# Nanobody variants against a Bacillaceae sulfotransferase family protein

The starting design is a 121-residue nanobody (VHH), modelled against a sulfotransferase family protein from Bacillaceae, where it sits across a site made of helices and neighboring strands. All structures and binding effects described here are predicted by computation, and none has been measured.

Target sequence: MNSKKFVFICGLHRSGTTILSKLLREHYEISGFRNTGSPMDEGQHLQTVFPPAKRYGGPGVFAFDNASYLDEHSNIITPENKNKLFFEWGKHWDLSKPILLEKSPPNIIRTRFLQEMFPNSYFIVIKRHPVAVSLATNAFSGKNIELEKLIEHWILCHKQLEKDLPLLKNTITIKYEELVANPENILHSISNFISCNPIDVALPINSNTNEKYLKKWMGLPATKRADIVNKYERDINAFGYSFKEFFK

Starting nanobody: EVQLLESGGGLVQPGGSLRLSCAASGFTFSEYHMSWVRQAPGKGPEWVSGISGENGVAYYADSVKGRFTISRDNSKNTLYLQMNSLRAEDTAVYYCARIGSFIVPVSGNYRGQGTLVTVSS

Here is the predicted structure of the unmutated complex.
């Protein structure tokens, strides 16, 4: 049990968490969830210790409810719940493997909670352009949420993560845009991070999805784009993004 | 190899000031977000402040807003924390931490050894 490495993929819905999870779980040292019957094989749906993002409004919404945030002070952290969570996820892992992988988008605001629940935990953070995440989230959920609210949700989550990251022992941060452009380099960095043999690019990677979101962005009224830029450009610059650049 | 070396801690009376420094080497400093984290005796670590590498946007914990100022000098690979109006509850070991790069994937639980700040009459 304590000899295992627990690897958590952290990123908002539509940030590339699923393709990254699929690439990693193909590695012979890594057990990820697959064929679970739950959406995207996400661990949030495979346990009963803490609520999934849907309890708090789901993709693009969940973090606005403070109750969705969990850290090491959460009252659900007990020896019984540590054992329960490991048991429930353990039904879906191949426990003969040294590296146990979980992916759920709400992990992005629950990293300190996960670190307390699992010794020897590793956090792979993946970010993606906030407009791409926002527009893809609306397309995925079908809810037609205002773009400004989705961008605010993205900023809220990444500000919280910025506060949490220095309190985590083992973290790596990657960009979706770099994963799709240079997948071999990204997977090499991850293999070094978790100390496993090289991870191959074993699945096709669609490299071009931000272009359609740039087109959708440019199709918005110019006054709406200007309002969004005036409100949010400085905040997204702090996380390595700009409304002027969609591809890096 | 990544190295972070904190300095500038010491004993100071309540209401006093200190300036902490963190000398960084082994990586391209300007590409990384940097943070200060502190750990008081008998307590868990607490995030204090962070600053982005690209636009210098600074963020603060509520407990230090208005009293502490984070800054960086990318030409000297140095992170700073100016601490004013110090209180007894600011007593802690202060750690410099590297977080986030937007150019390459980065791994790391990179913190320095820490510098002790004691606020006592």
């Amino acid at each position: 049990m304590n000899s295992k490495k627990f690897v958590f993929i952290c990123g908002l819905h539509r940030s590339g968490t699923t393709i990254l999870s699929k690439l990693l779980r193909e590695h012979y040292e890594i057990s990820g969830f697959r064929n679970t019957g739950s959406p995207m094989d996400e661990g949030q749906h495979l346990q009963t210790v803490f609520p999934p993002a849907k309890r708090y409004g789901g993709p693009g919404v969940f973090a606005f409810d403070n109750a969705s945030y969990l850290d090491e002070h959460s009252n659900i952290i007990t020896p019984e719940n540590k054992n329960k969570l490991f048991f429930e996820w353990g039904k879906h892992w191949d426990l003969s493997k040294p590296i146990l992988l979980e992916k759920s988008p709400p992990n992005i605001i629950r990293t300190r909670f996960l670190q307390e629940m699992f010794p020897n935990s590793y956090f792979i953070v993946i970010k993606r352009h906030p407009v791409a995440v926002s527009l893809a989230t609306n397309a995925f959920s079908g809810k037609n949420i205002e773009l400004e609210k989705l961008i605010e949700h993205w900023i809220l989550c990444h500000k919280q993560l910025e506060k949490d990251l220095p309190l985590l022992k083992n973290t790596i941060t990657i960009k979706y845009e770099e994963l799709v452009a240079n997948p071999e380099n990204i997977l090499h960095s991850i293999s070094n991070f978790i100390s496993c043999n090289p991870i191959d690019v074993a699945l096709p990677i669609n490299s071009n999805t931000n272009e359609k979101y740039l087109k959708k962005w440019m199709g918005l009224p110019a006054t709406k784009r200007a309002d969004i830029v005036n409100k949010y450009e400085r905040d997204i610059n702090a996380f390595g993004y700009s409304f002027k650049e969609f591809f890096k | 190899e990544v190295q972070l070396l904190e300095s500038g801690g010491g004993l100071v009376q309540p209401g006093g000031s200190l300036r902490l420094s963190c000398a960084a080497s082994g990586f391209t400093f300007s590409e990384y977000h940097m943070s200060w984290v502190r750990q008081a005796p008998g307590k868990g670590p607490e995030w204090v402040s962070g600053i982005s590498g690209e636009n210098g946007v600074a963020y603060y914990a509520d407990s230090v807003k208005g009293r502490f100022t984070i800054s960086r000098d990318n030409s000297k690979n140095t992170l700073y924390l100016q601490m004013n109006s110090l209180r007894a509850e600011d007593t802690a070991v202060y750690y410099c931490a590297r977080i986030g790069s937007f150019i390459v994937p980065v791994s790391g639980n990179y913190r320095g050894q820490g510098t002790l700040v004691t606020v006592s009459s």

Residues are numbered sequentially along each chain, without an antibody numbering scheme.

Binder S35, V37 and I99 gather around target P166, while the framework residues P45 and W47 rest against target L167 and K163. In CDR1, H33 hydrogen-bonds to target E162 and to the backbone of target A238. CDR2 covers the helical surface at target R234, N237 and A238, with binder Y59 also reaching target K159. CDR3 runs beside a target strand, where binder V106 and G108 form main-chain hydrogen bonds with target T173 and T171, respectively.

Each mutant is built on and compared with the template, meaning the best design up to that point.

## CDR3 and the surface around target P166

The first mutant combines V106I and N109K in CDR3 and is strongly disfavored by the calculation. In the template, V106 pairs its backbone with target T173, and N109 only grazes target L168 and K169. The edits add bulk at the strand pairing and a positive charge near a target lysine. Either could be harmful, but the mutant cannot be placed reliably on the target, and this comparison does not separate their effects.

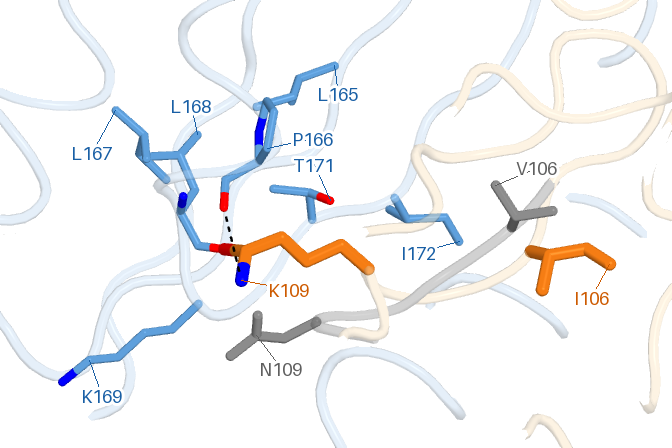
Binder edits V106I and N109K near target L168, K169, T171 and I172, with old side chains in gray, new ones in orange and target residues in blue. Throughout, dashed lines are the polar contacts of just the one model drawn; the text counts only contacts that most of the models share.

S35R, in CDR1, comes out far behind in the prediction. The small serine lies directly against target P166, whereas the arginine mutant has no dependable binding position. A proline ring offers a compact nonpolar surface, so a long, charged side chain probably finds neither room nor a suitable partner there.

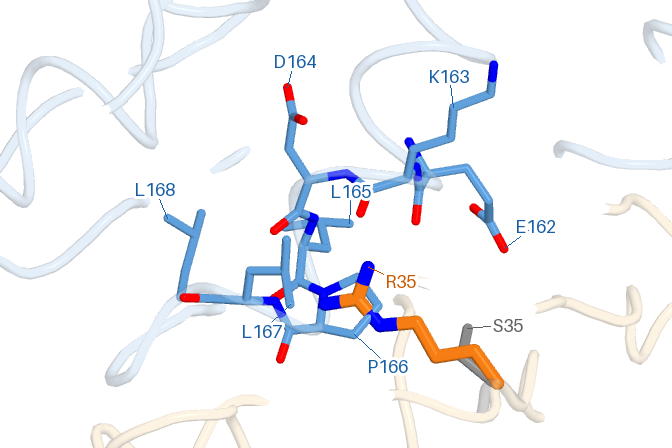
Binder edit S35R, with the mutant laid onto the template's pose, beside the target stretch from E162 to L168.

F102G, in CDR3, is about level with the template by the score and is not carried forward. The phenylalanine lies against target G240, while the glycine makes only marginal contact with target K175. Binder N55 also loses its hydrogen bond to the backbone of target R234. That a whole aromatic ring can go at no clear cost suggests it contributes little overall.

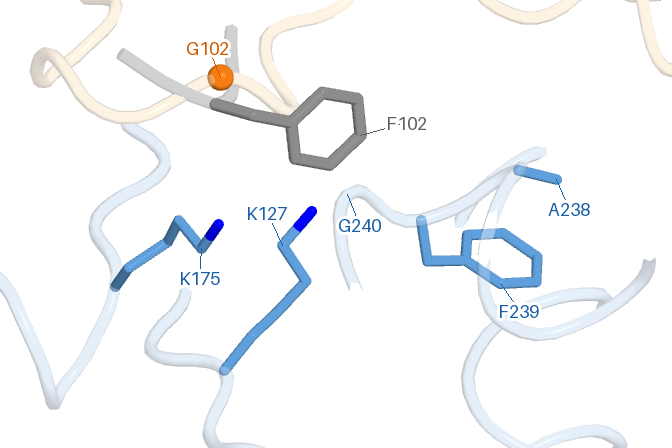
Binder edit F102G with target K127, K175, F239 and G240.

The CDR3 edit I99K is expected to reduce affinity greatly. Isoleucine makes hydrophobic contact with target L165 and P166, and with lysine in its place no reliable complex is predicted. The likely cost is that of drawing a charged amino group out of water and onto a nonpolar patch.

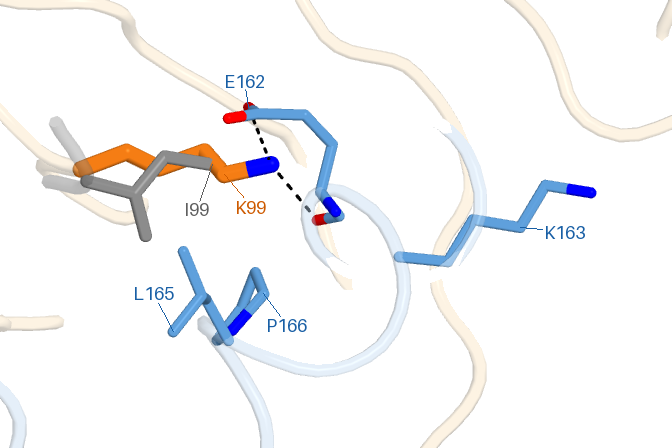
Binder edit I99K with target E162, K163, L165 and P166.

I99W, at the same position, is far inferior by the score. Tryptophan is hydrophobic, yet the contacts with target L165 and P166 again give way to an uncertain placement. Taken with the lysine result, this suggests that the site selects for size and shape as well as nonpolar character, and that a rigid indole is too large.

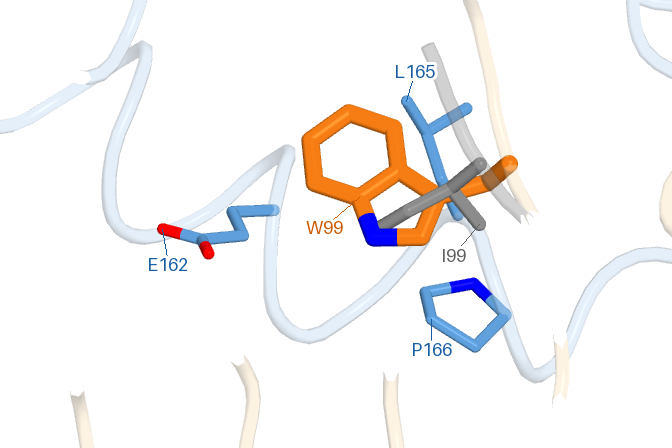
Binder edit I99W with target E162, L165 and P166.

Back in CDR1, S35L is heavily disfavored by the calculation. Leucine might seem a natural partner for target P166, which the serine touches, but the mutant adopts no trustworthy pose. A charged and a nonpolar replacement have both fared badly here, and both are larger than serine, so limited space is the simplest inference.

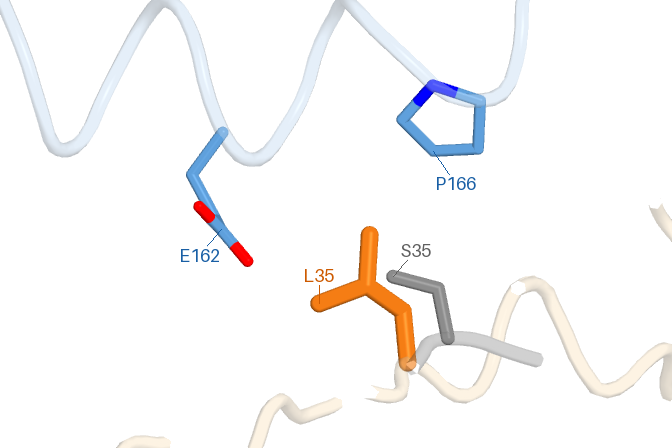
Binder edit S35L with target E162 and P166.

N109K on its own comes out behind in the prediction. The asparagine's light contact with target L168 and K169 has no clear counterpart in the mutant, whose position on the target is uncertain. Repulsion from target K169 is one possible cause. The loss is smaller than for the pairing with V106I, which suggests that the isoleucine adds a penalty in that mutant.

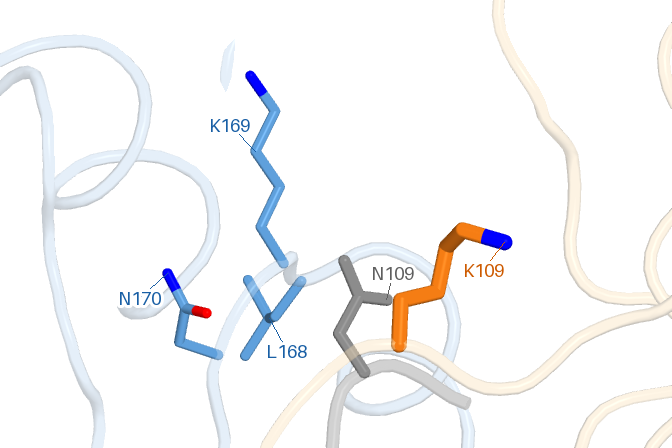
Binder edit N109K with target L168, K169 and N170.

The adjacent edit, G108N, is expected to enhance affinity, and this mutant replaces the starting design as the template. Glycine and asparagine make the same main-chain hydrogen bond with target T171, so the contacts do not explain the gain. Because glycine is unusually flexible, replacing it may help hold CDR3 in a shape that pairs with the target strand.

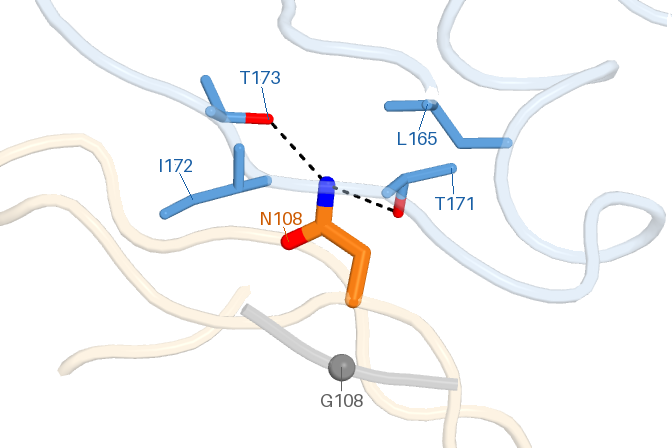
Binder edit G108N with target L165, T171, I172 and T173.

On this template, F102Y leaves predicted affinity about the same and is not kept. Either ring lies against target F239 and G240, and the added hydroxyl gains no hydrogen bond to the target. As with glycine, the result points to a position that is tolerant of different side chains.

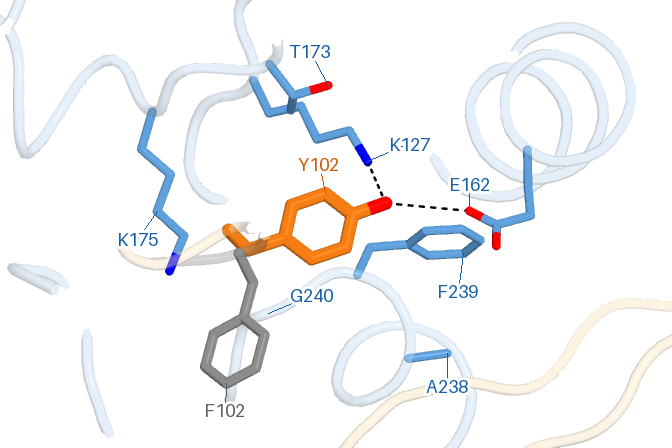
Binder edit F102Y with target K127, K175, F239 and G240.

## CDR2 and the target helices

N55V is neither favored nor disfavored by the calculation, so the template stands. Valine touches target N237 just as the asparagine does. Elsewhere, binder F102 gains contact with target K127, while H33 loses contact with target F239 and V106 loses its main-chain hydrogen bond to target T173. These shifts appear to have little net effect.

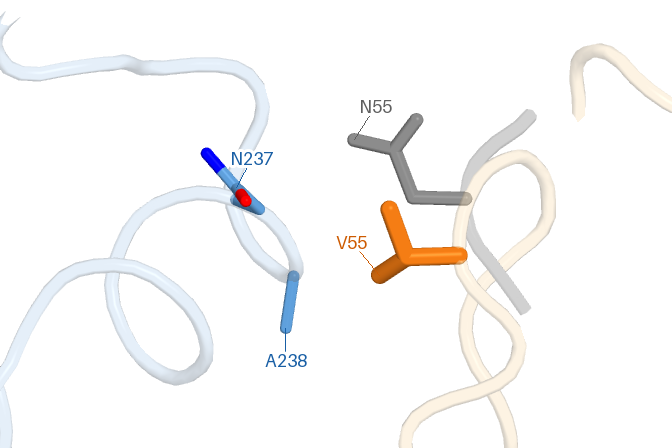
Binder edit N55V with target N237 and A238.

N55L is inferior to the template by the score. Leucine also keeps the contact with target N237, so the local contacts do not account for the result. The mutant shares the valine mutant's losses at binder H33 and V106, but here F102 gains nothing and parts from target G240. The longer hydrophobic side chain may shift how the whole nanobody sits.

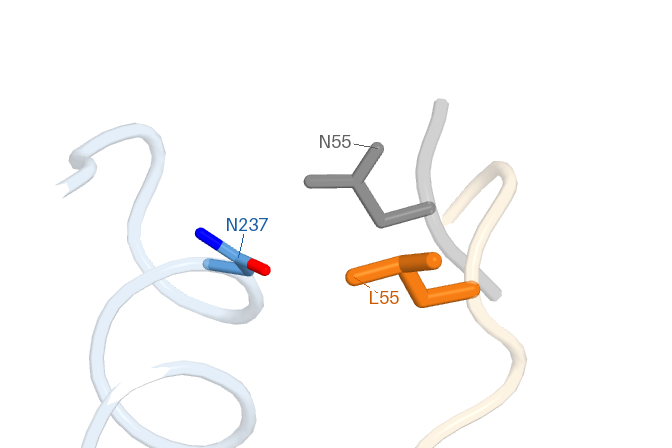
Binder edit N55L with target N237.

Y59R is favored by the calculation and joins G108N in the template. The tyrosine rests against target K159. Arginine keeps that contact, adds one with target E162, and forms salt bridges with target E162 and D235. Engaging these acidic residues plausibly outweighs the cost of a positive charge close to target K159. CDR3 also resettles: P105 trades target I172 and S189 for E178, and V106 gains target I172 and I174. Binder H33 loses its contact with target F239. The improvement therefore need not be wholly local.

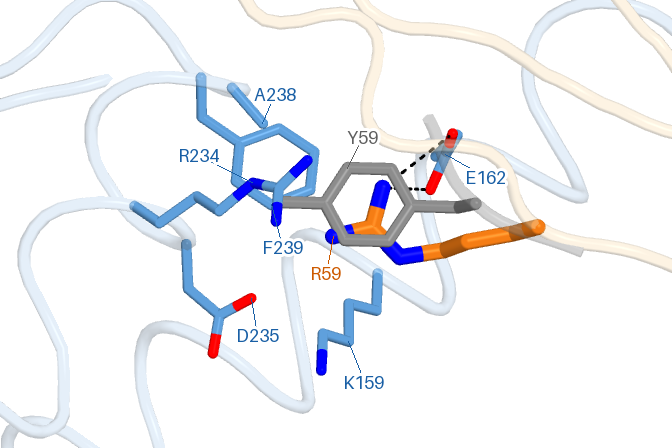
Binder edit Y59R with target K159, E162, R234 and D235.

## The strand and helix sides of the site

S107N, in CDR3, comes out roughly even in the prediction and is not retained. In the current template, S107 makes a main-chain hydrogen bond with target T173, whereas the asparagine instead lies against target F193. Binder R59 no longer packs against target E162, nor V106 against target I174. The new contact may offset these losses, but it brings no clear advantage.

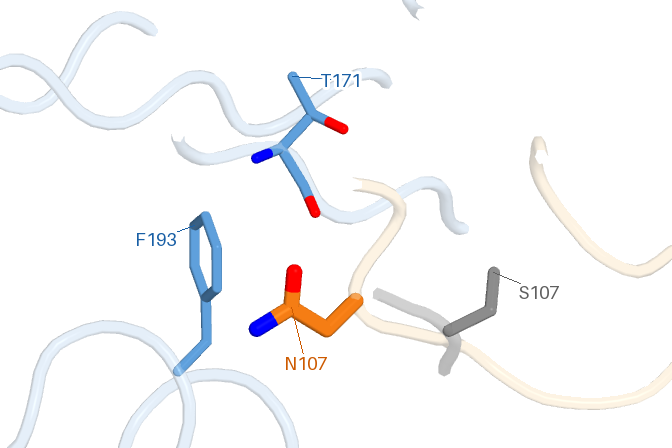
Binder edit S107N near target T171 and F193, with the template laid onto the mutant's pose.

The mutant combining R59N in CDR2 with F102G in CDR3 is far superior by the score, and both edits are kept. N59 gives up the arginine's salt bridges but hydrogen-bonds to target E162 and stays in contact with it, without placing a like charge beside target K159. G102 gives up the ring's contacts with target A238, F239 and G240 and only brushes target K127 and K175. Binder V106 loses its contact with target I172.

Satisfying target E162 without charge repulsion is a plausible source of the gain. However, the neutral result for F102G comes from a different template, and R59N is not tested alone, so the improvement belongs to the pair.

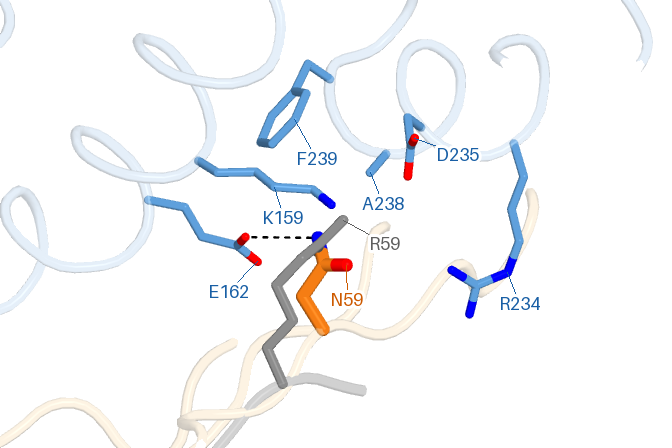
Binder edit R59N with target K159, E162, D235 and A238.

## The interface as a whole

The best design in the series carries Y59N, F102G and G108N relative to the starting nanobody, and it comes out far ahead of that design in the prediction.

Final nanobody: EVQLLESGGGLVQPGGSLRLSCAASGFTFSEYHMSWVRQAPGKGPEWVSGISGENGVANYADSVKGRFTISRDNSKNTLYLQMNSLRAEDTAVYYCARIGSGIVPVSNNYRGQGTLVTVSS

Its interface is modelled with confidence. Binder H33 and N59 both hydrogen-bond to target E162, and W47 lies against target E162 and K163. Along the strand, binder N108 pairs its backbone with target T171, and the backbone of G100 bonds to target T173. Binder N109, only lightly engaged at the start, now hydrogen-bonds to target T171 and to the backbone of target L165.

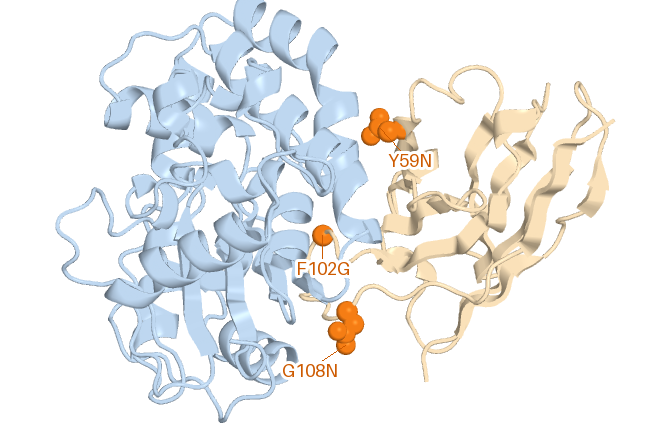
The whole final complex, with the target in pale blue, the binder in pale orange and the side chains that differ from the start as orange spheres.

Against this target, the predictions favor a close nonpolar fit over L165, P166 and L167, supplied by binder V37, P45 and I99. Position 99 does best with a medium-sized aliphatic side chain, and position 35 with a small one. The larger replacements tried at either position, charged or not, are strongly disfavored.

Around target E162, the predictions favor hydrogen-bonding partners at binder positions 33 and 59. Arginine at 59 is preferred to tyrosine, while the best design uses a neutral asparagine there, together with glycine at 102. Along target T171 to T173, they favor main-chain pairing by CDR3, with asparagine over glycine at 108 and asparagine over lysine at 109.

The other positions tested allow more freedom: binder position 102 needs no aromatic ring, 107 accepts serine or asparagine, and 55 accepts asparagine or valine. The changes to avoid, by these predictions, are added bulk at 35 or 99, lysine at 109 and leucine at 55.